The target was a DUF4377 domain-containing protein from Bacteroidota.

Target sequence: MKQILILIFAICLFSNCSKDDSNNDVNIRLSNVTDMDFKNIIVNTTNYGNLKSNQVSEYKNFNKAYRYAYVELNIGEETYTIQPIDYVGETPLTNGNYTYQLDLVSYNEGFLDLTITLIEE

Starting nanobody (VHH), numbered sequentially along the chain: QLQLVESGGGLVQPGGSLRLSCEASGSTSSILLMAWYRQAPGKQRELVAWIATDGSTNYADSVKGRFTISRDNAKNTVYLQMNSLRPEDTAIYYCAAWWIEDDRFGQHWGKGTPVTVSS

Computed backbone of the complex, before any changes:
């Protein structure tokens, strides 16, 4: 089951801005803090592939990213998603290295919610 | 654990009205906002409306002016008043909650309540 949520990007360019590399330094890796293997991980539109239990991915570069993101992944045959709701005025992350920590929370016998936490480095 | 229970769905004729309810129970203090989504057969689930804890609301263009989302904070219940219903509004309606604890963000979903608009 796929859910699509579009983040609104606001780009403001002034005559005194540096060339196009102001957003090149937002680097994000994933951390799987669960005891389960994640497969086919998509964050927004970026493919992170697979991430085994308790492993951390390589960093990937983003032009623009936010505290929360669309995430889709598989655990076994089940699909899990995080579908953020856009808020007007949400501020993009500043340049730097970040981790999206992915965890699971049980809310009923046998039912799990995928969660995301931004770790600023 | 957080639980979301929808009710109020049913069969209604075009032009009619329904009021959906979603009662949240359990760990509700961490809820940032609650939302209604819907999914018609063969289609992707789509956002219908949301309401935040501060009373802010938002609606999909297809339902503006016909649907109203509201909240009873004392009952941890969110309502969707659906007026002037059309066959295109036929779907399973899902309640969802965005929650945050210790900077951990998650979404929780109800099981859904079916709505059929047909003569």
């Amino acid at each position: 089951m796929k859910q699509i949520l579009i983040l609104i990007f606001a780009i403001c360019l002034f005559s005194n801005c540096s060339k196009d590399d102001s957003n090149n330094d937002v680097n994000i890796r994933l951390s799987n803090v669960t005891d389960m293997d994640f497969k086919n991980i998509i964050v927004n539109t970026t493919n992170y592939g697979n991430l085994k239990s308790n492993q951390v991915s390589e960093y990937k570069n983003f032009n623009k990213a936010y505290r929360y993101a669309y995430v889709e992944l598989n655990i076994g045959e089940e699909t899990y998603t995080i579908q953020p709701i856009d808020y007007v005025g949400e501020t993009p992350l500043t340049n730097g290295n970040y981790t999206y920590q992915l965890d699971l929370v049980s809310y009923n016998e046998g039912f799990l919610d995928l969660t995301i936490t931004l770790i600023e480095e | 654990q957080l639980q979301l229970v929808e009710s109020g769905g049913g069969l209604v004729q075009p032009g009619g009205s329904l009021r959906l309810s979603c009662e949240a129970s359990g760990s509700t203090s961490s809820i940032l906002l609650m939302a209604w989504y819907r999914q018609a057969p063969g289609k992707q689930r789509e956002l219908v409306a949301w309401i935040a804890t501060d009373g802010s609301t938002n609606y999909a263009d297809s339902v503006k002016g016909r649907f109203t989302i509201s909240r009873d904070n004392a009952k941890n219940t969110v309502y969707l008043q659906m007026n002037s219903l059309r066959p295109e509004d036929t779907a399973i309606y899902y309640c969802a909650a965005w929650w945050i604890e210790d900077d951990r963000f998650g979404q929780h979903w109800g099981k859904g309540t079916p709505v059929t608009v047909s003569s």

All structures and binding outcomes were computed predictions rather than measurements.

## Candidate 1: W99L/D103T

Given W99L/D103T, the binder was predicted to bind far worse, so the starting sequence remained the working design. In CDR3, W99 had rested against target T115, while binder D103 had only grazed target I116, T117 and L118. The variant could not be placed reliably on the target, and neither mutation could be blamed individually.

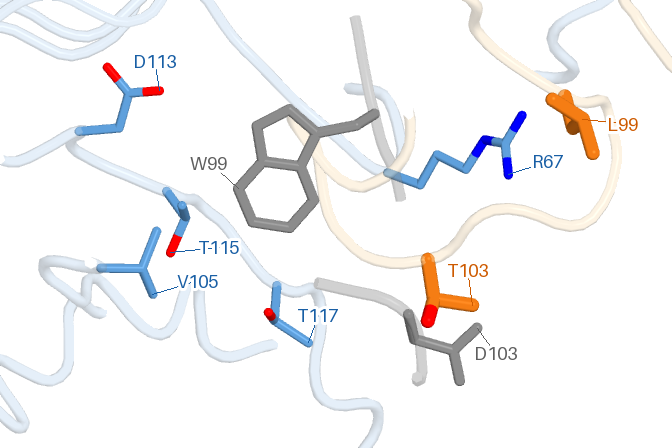
W99L/D103T near target R67, T115 and T117, with old side chains gray, new ones orange and target residues blue. In every panel, a dashed line is a polar contact in that particular model; the discussion ignores those that don't recur across predictions.

## Candidate 2: R104F/F105P

Predicted binding after R104F/F105P deteriorated sharply, and the pair was dropped. In CDR3, R104 had formed a salt bridge with target D103 and lain against T115. Binder F105 had contacted target Y68, I82 and I116, sharing a backbone hydrogen bond with I116. No dependable pose emerged, possibly because proline lacks the amide hydrogen used in such pairing.

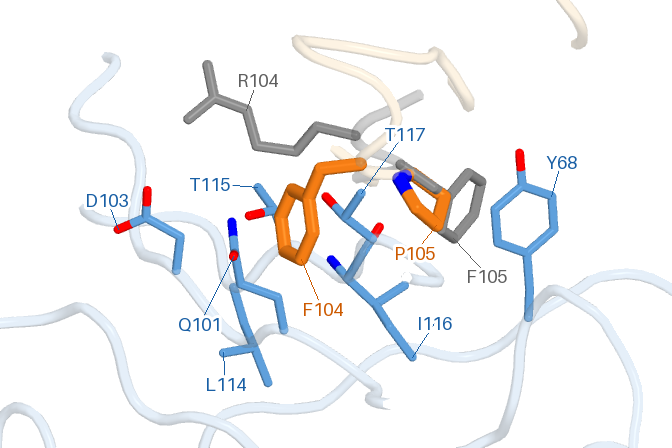
R104F/F105P laid onto the earlier design's pose, near target Y68, D103, T115 and I116.

## Candidate 3: T53R

With T53R, computed binding stayed put, and the mutation was not kept. Neither threonine nor arginine at this CDR2 position made a lasting contact with the target, which probably explained why the added length and charge mattered so little.

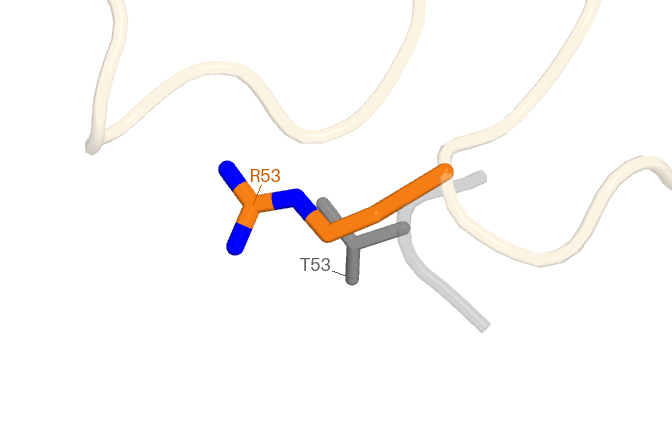
T53R, with no target residue close enough to be drawn.

## Candidate 4: R104L/G106A

Introducing R104L/G106A gave much looser predicted binding, and the working design was unchanged. Leucine removed the charge that had paired with target D103, while alanine added a methyl group where CDR3 glycine had skimmed target L114 and T115. Crowding or reduced backbone freedom was plausible, but the variant had no reliable pose and the two effects could not be separated.

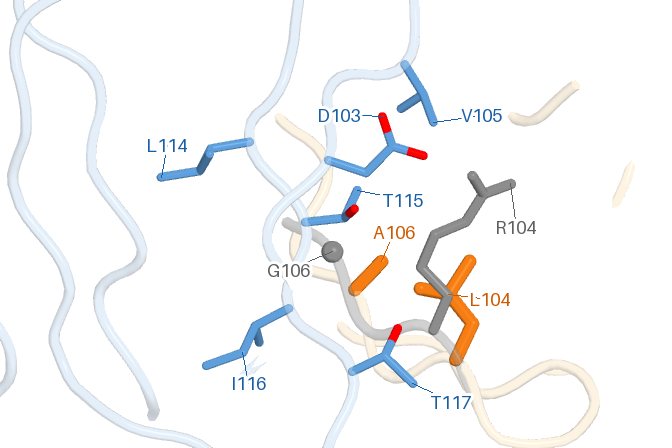
R104L/G106A near target D103, L114 and T115.

## Candidate 5: R104F

The R104F variant was predicted to associate less readily than the working design and was set aside. Phenylalanine still lay against target T115, but the salt bridge to target D103 disappeared, as did binder W99's contact with T115. Binder Y37, D102 and D103 gained hydrogen bonds to target Q83, R67 and L118, respectively, so the contacts did not clearly explain the decline.

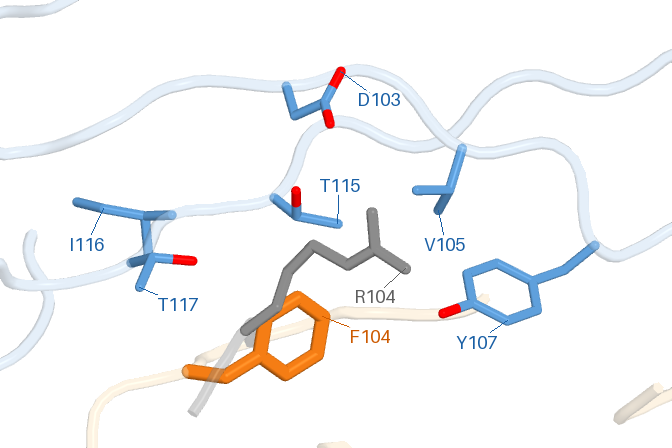
R104F near target D103, V105, T115 and T117.

## Candidate 6: W98A/F105A

Given W98A/F105A, the binder was expected to bind about the same, and the pair was not adopted. In CDR3, W98 had covered target Q83, P84 and I85, whereas A98 only brushed I85. Binder A105 stopped packing against target I82 and I116 but retained the Y68 contact and the backbone bond to I116. The pose shifted, with binder Q1 gaining a hydrogen bond to target N108 and binder W50 leaving target Y87. The surviving backbone pairing may have helped offset the loss of both rings.

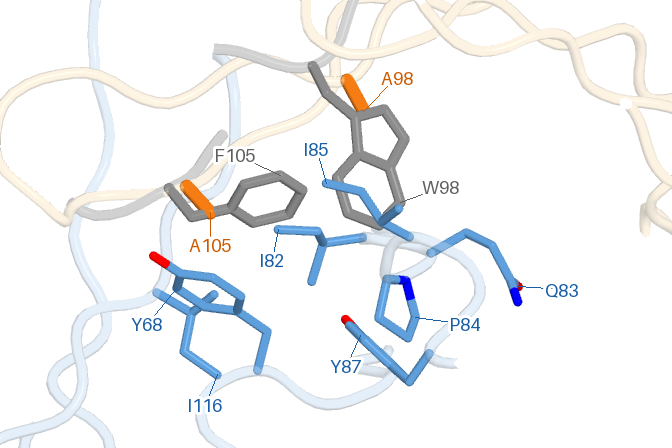
W98A/F105A near target Y68, I82, P84, I85 and I116.

## Candidate 7: F105P

Modelled binding after F105P deteriorated greatly, and the mutation was discarded. No trustworthy pose replaced the one in which F105 met target Y68, I82 and I116. Since alanine had been tolerated here alongside W98A, the likelier problem was the backbone: proline restricts its shape and cannot donate a hydrogen bond to the target strand.

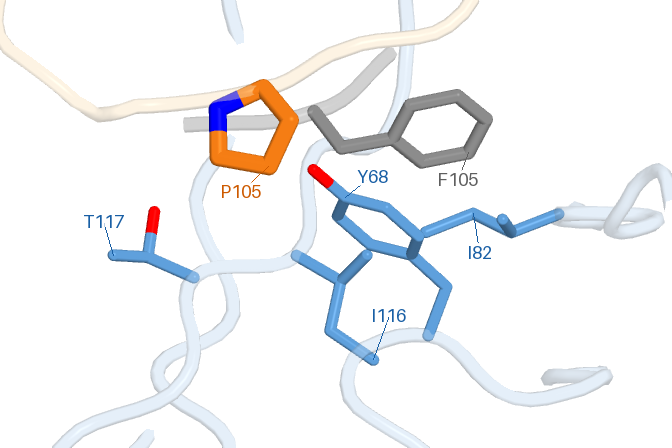
F105P near target Y68, I82 and I116.

## Candidate 8: R104I

With R104I, predicted binding held steady, and the working design kept arginine. Isoleucine preserved the packing against target T115 without the salt bridge to target D103. The bridge therefore seemed dispensable, and the result for R104F more likely reflected the ring's size or shape than the missing charge.

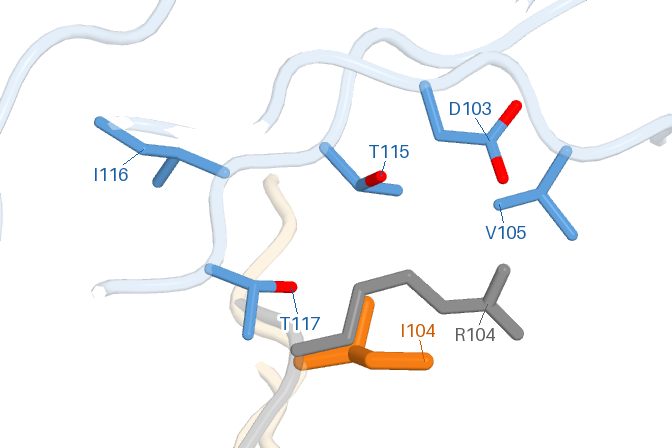
R104I near target D103, T115 and T117.

## Candidate 9: D103N

Introducing D103N gave tighter predicted binding, and this candidate became the working design. The CDR3 aspartate had made only glancing contact with target I116, T117 and L118, whereas asparagine hydrogen-bonded to target R67. Binder W98 meanwhile lost its contact with target P84. A neutral amide may have suited this spot because it costs less to withdraw from water than a carboxylate.

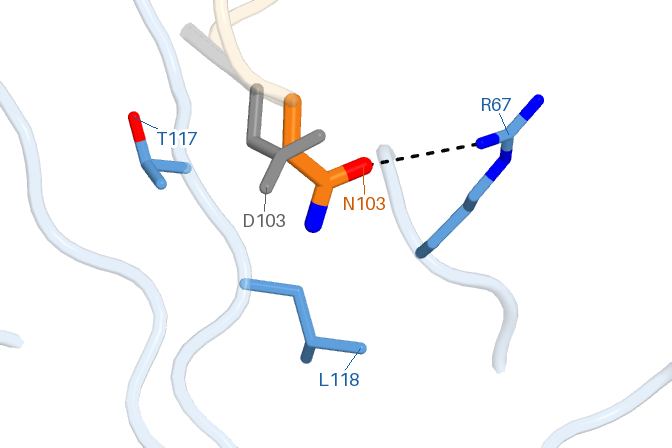
Binder D103N near target R67, T117 and L118.

## Candidate 10: S56M

The S56M variant was computed to associate about as readily as the working design and was not carried forward. The CDR2 serine had no persistent partner on the target, and the longer, hydrophobic methionine found none either.

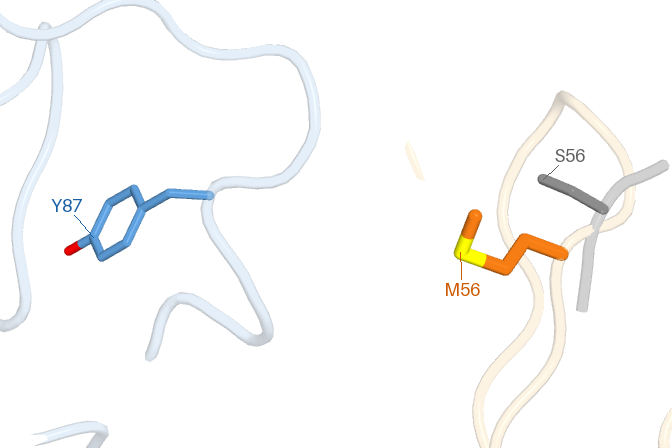
S56M near target Y87.

## Candidate 11: T53R/Q107R

Given T53R/Q107R, the binder was predicted to bind better, and both mutations entered the working design. In CDR3, Q107 had touched target Q83 and hydrogen-bonded to its backbone. R107 instead formed a salt bridge with target D113 and a backbone hydrogen bond to target Y107. As the pose shifted, binder R45, R104 and W109 settled against target F111, T117 and Y107, respectively. Binder W99 left target T115, and R104 lost its polar bonds to target D103 and T115.

Position 53 still made no stable contact, and T53R alone had been neutral earlier, so Q107R and its new charge pair were the likelier source of the gain.

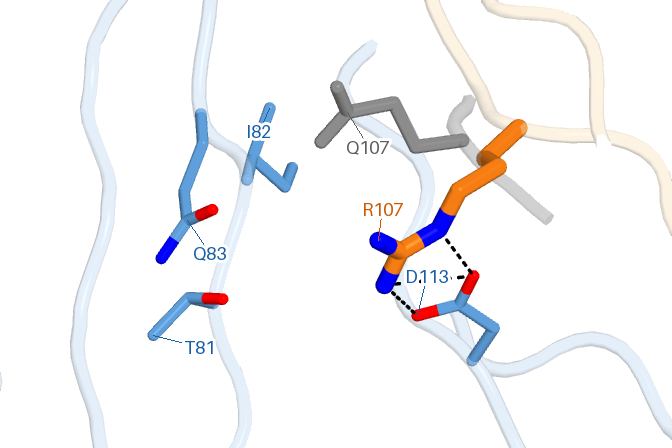
Q107R near target T81, I82, Q83 and D113.

## Candidate 12: L33F

Predicted binding after L33F improved, and the mutation joined the working design. The CDR1 leucine had contacted target I85, while phenylalanine spread across P84, I85 and D86, suggesting that a broad ring covered this loop better. Binder L32 also gained packing against target Y68, and binder Q44 a hydrogen bond to target E78. Contacts from binder D102 to target R67 and binder K111 to target N108 were lost.

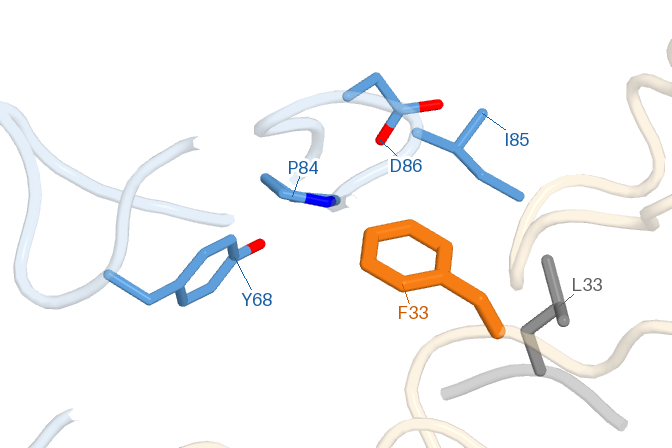
L33F near target Y68, P84, I85 and D86.

## Candidate 13: W98L

With W98L, computed binding went down, so tryptophan stayed. W98 had lain against target I82 and Q83, whereas leucine contacted I85, and a new hydrogen bond from binder R107 to the target T81 backbone did not compensate. Covering I82 and Q83 apparently mattered in this pose, although W98A had been tolerated alongside F105A in an earlier, differently seated design.

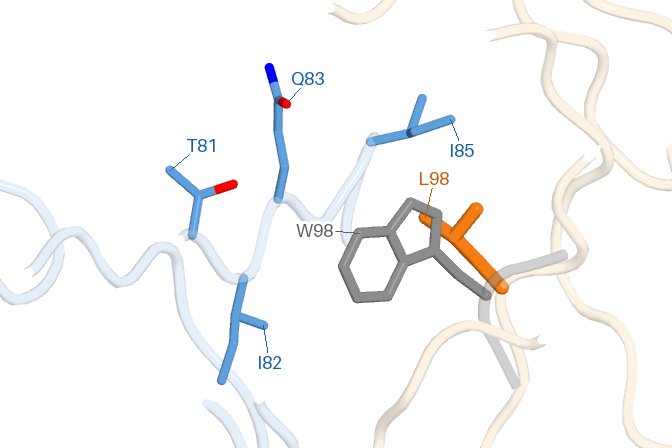
W98L near target T81, I82, Q83 and I85.

## Candidate 14: D102T

Introducing D102T left predicted binding steady, and the mutation was not retained. The CDR3 aspartate had scarcely reached target T117, while threonine made a backbone hydrogen bond to target R67. Binder R107 gained a hydrogen bond to target Q83, but binder Q44 lost its bond to target E78 and binder R104 its packing against target T115. These changes may have cancelled out.

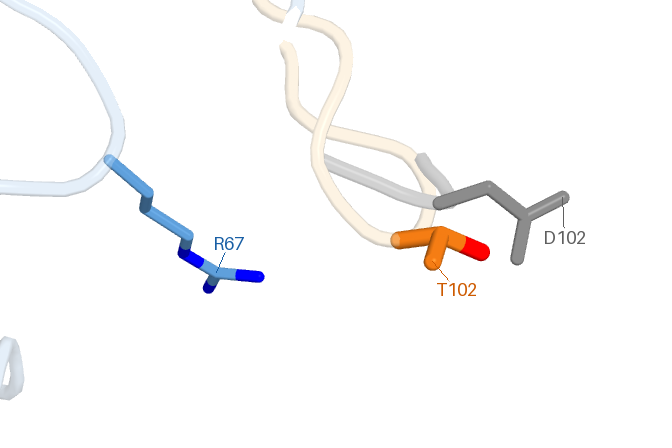
D102T near target R67.

## Candidate 15: W50V

The W50V variant was expected to associate about as readily as the working design, which kept W50. Both side chains at this CDR2 position rested against target I85, suggesting that a small hydrophobic residue was enough for that contact.

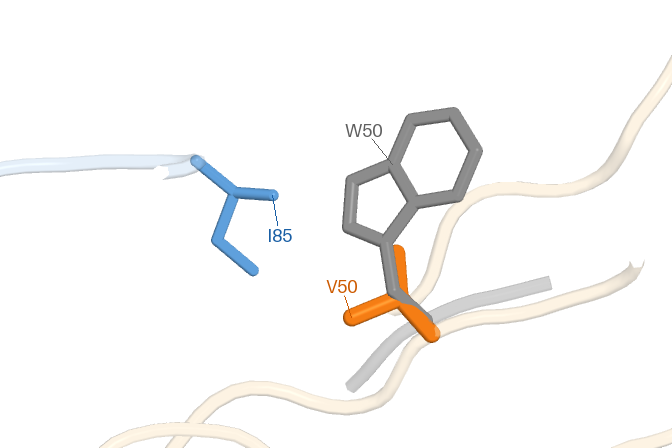
W50V near target I85.

## Candidate 16: N58D/W98L

Given N58D/W98L, the binder was predicted to bind far worse, and the pair was rejected. As with W98L alone, leucine traded target I82 and Q83 for I85, and binder R107 bonded to the target T81 backbone. The larger decline implicated N58D in this combination. The contacts did not explain why, since neither residue at that CDR2 position engaged the target consistently.

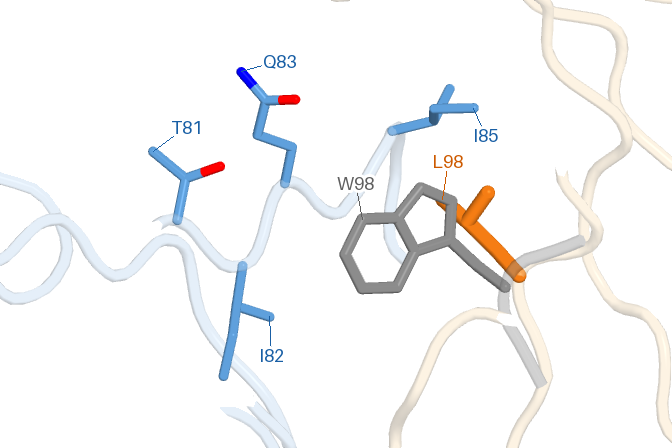
The W98L mutation of this pair near target T81, I82, Q83 and I85.

## Final design and target preferences

The best design was candidate 12, carrying L33F/T53R/D103N/Q107R. It was predicted to bind far better than the starting nanobody, with a confidently modelled interface.

Final sequence: QLQLVESGGGLVQPGGSLRLSCEASGSTSSILFMAWYRQAPGKQRELVAWIARDGSTNYADSVKGRFTISRDNAKNTVYLQMNSLRPEDTAIYYCAAWWIEDNRFGRHWGKGTPVTVSS

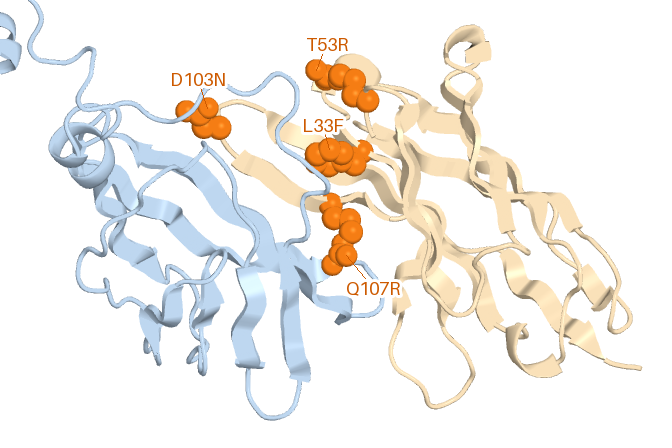
The whole final complex, with the target pale blue, the binder pale orange and the L33F/T53R/D103N/Q107R side chains as orange spheres.

The predictions favored a CDR3 paired along the target's strand, with the backbones of binder N103 and F105 bonded to target L118 and I116. They preferred a neutral amide at binder 103 beside target R67, and probably arginine at 107 opposite target D113. Aromatic residues suited binder 33, over target P84 to D86, and, in the final pose, binder 98, over target I82 and Q83. The framework extended the interface: Y37 and Q44 hydrogen-bonded to target Q83 and E78, R45 met target F111, and W109 engaged target Y107, F111 and D113.

The binder tolerated valine at 50, arginine at 53, methionine at 56, threonine at 102 and isoleucine at 104. The predictions argued most clearly against proline at 105, and also against phenylalanine at 104 and leucine at 98, especially with N58D. W99L/D103T and R104L/G106A were strongly disfavored as pairs, with the individual contributions unresolved.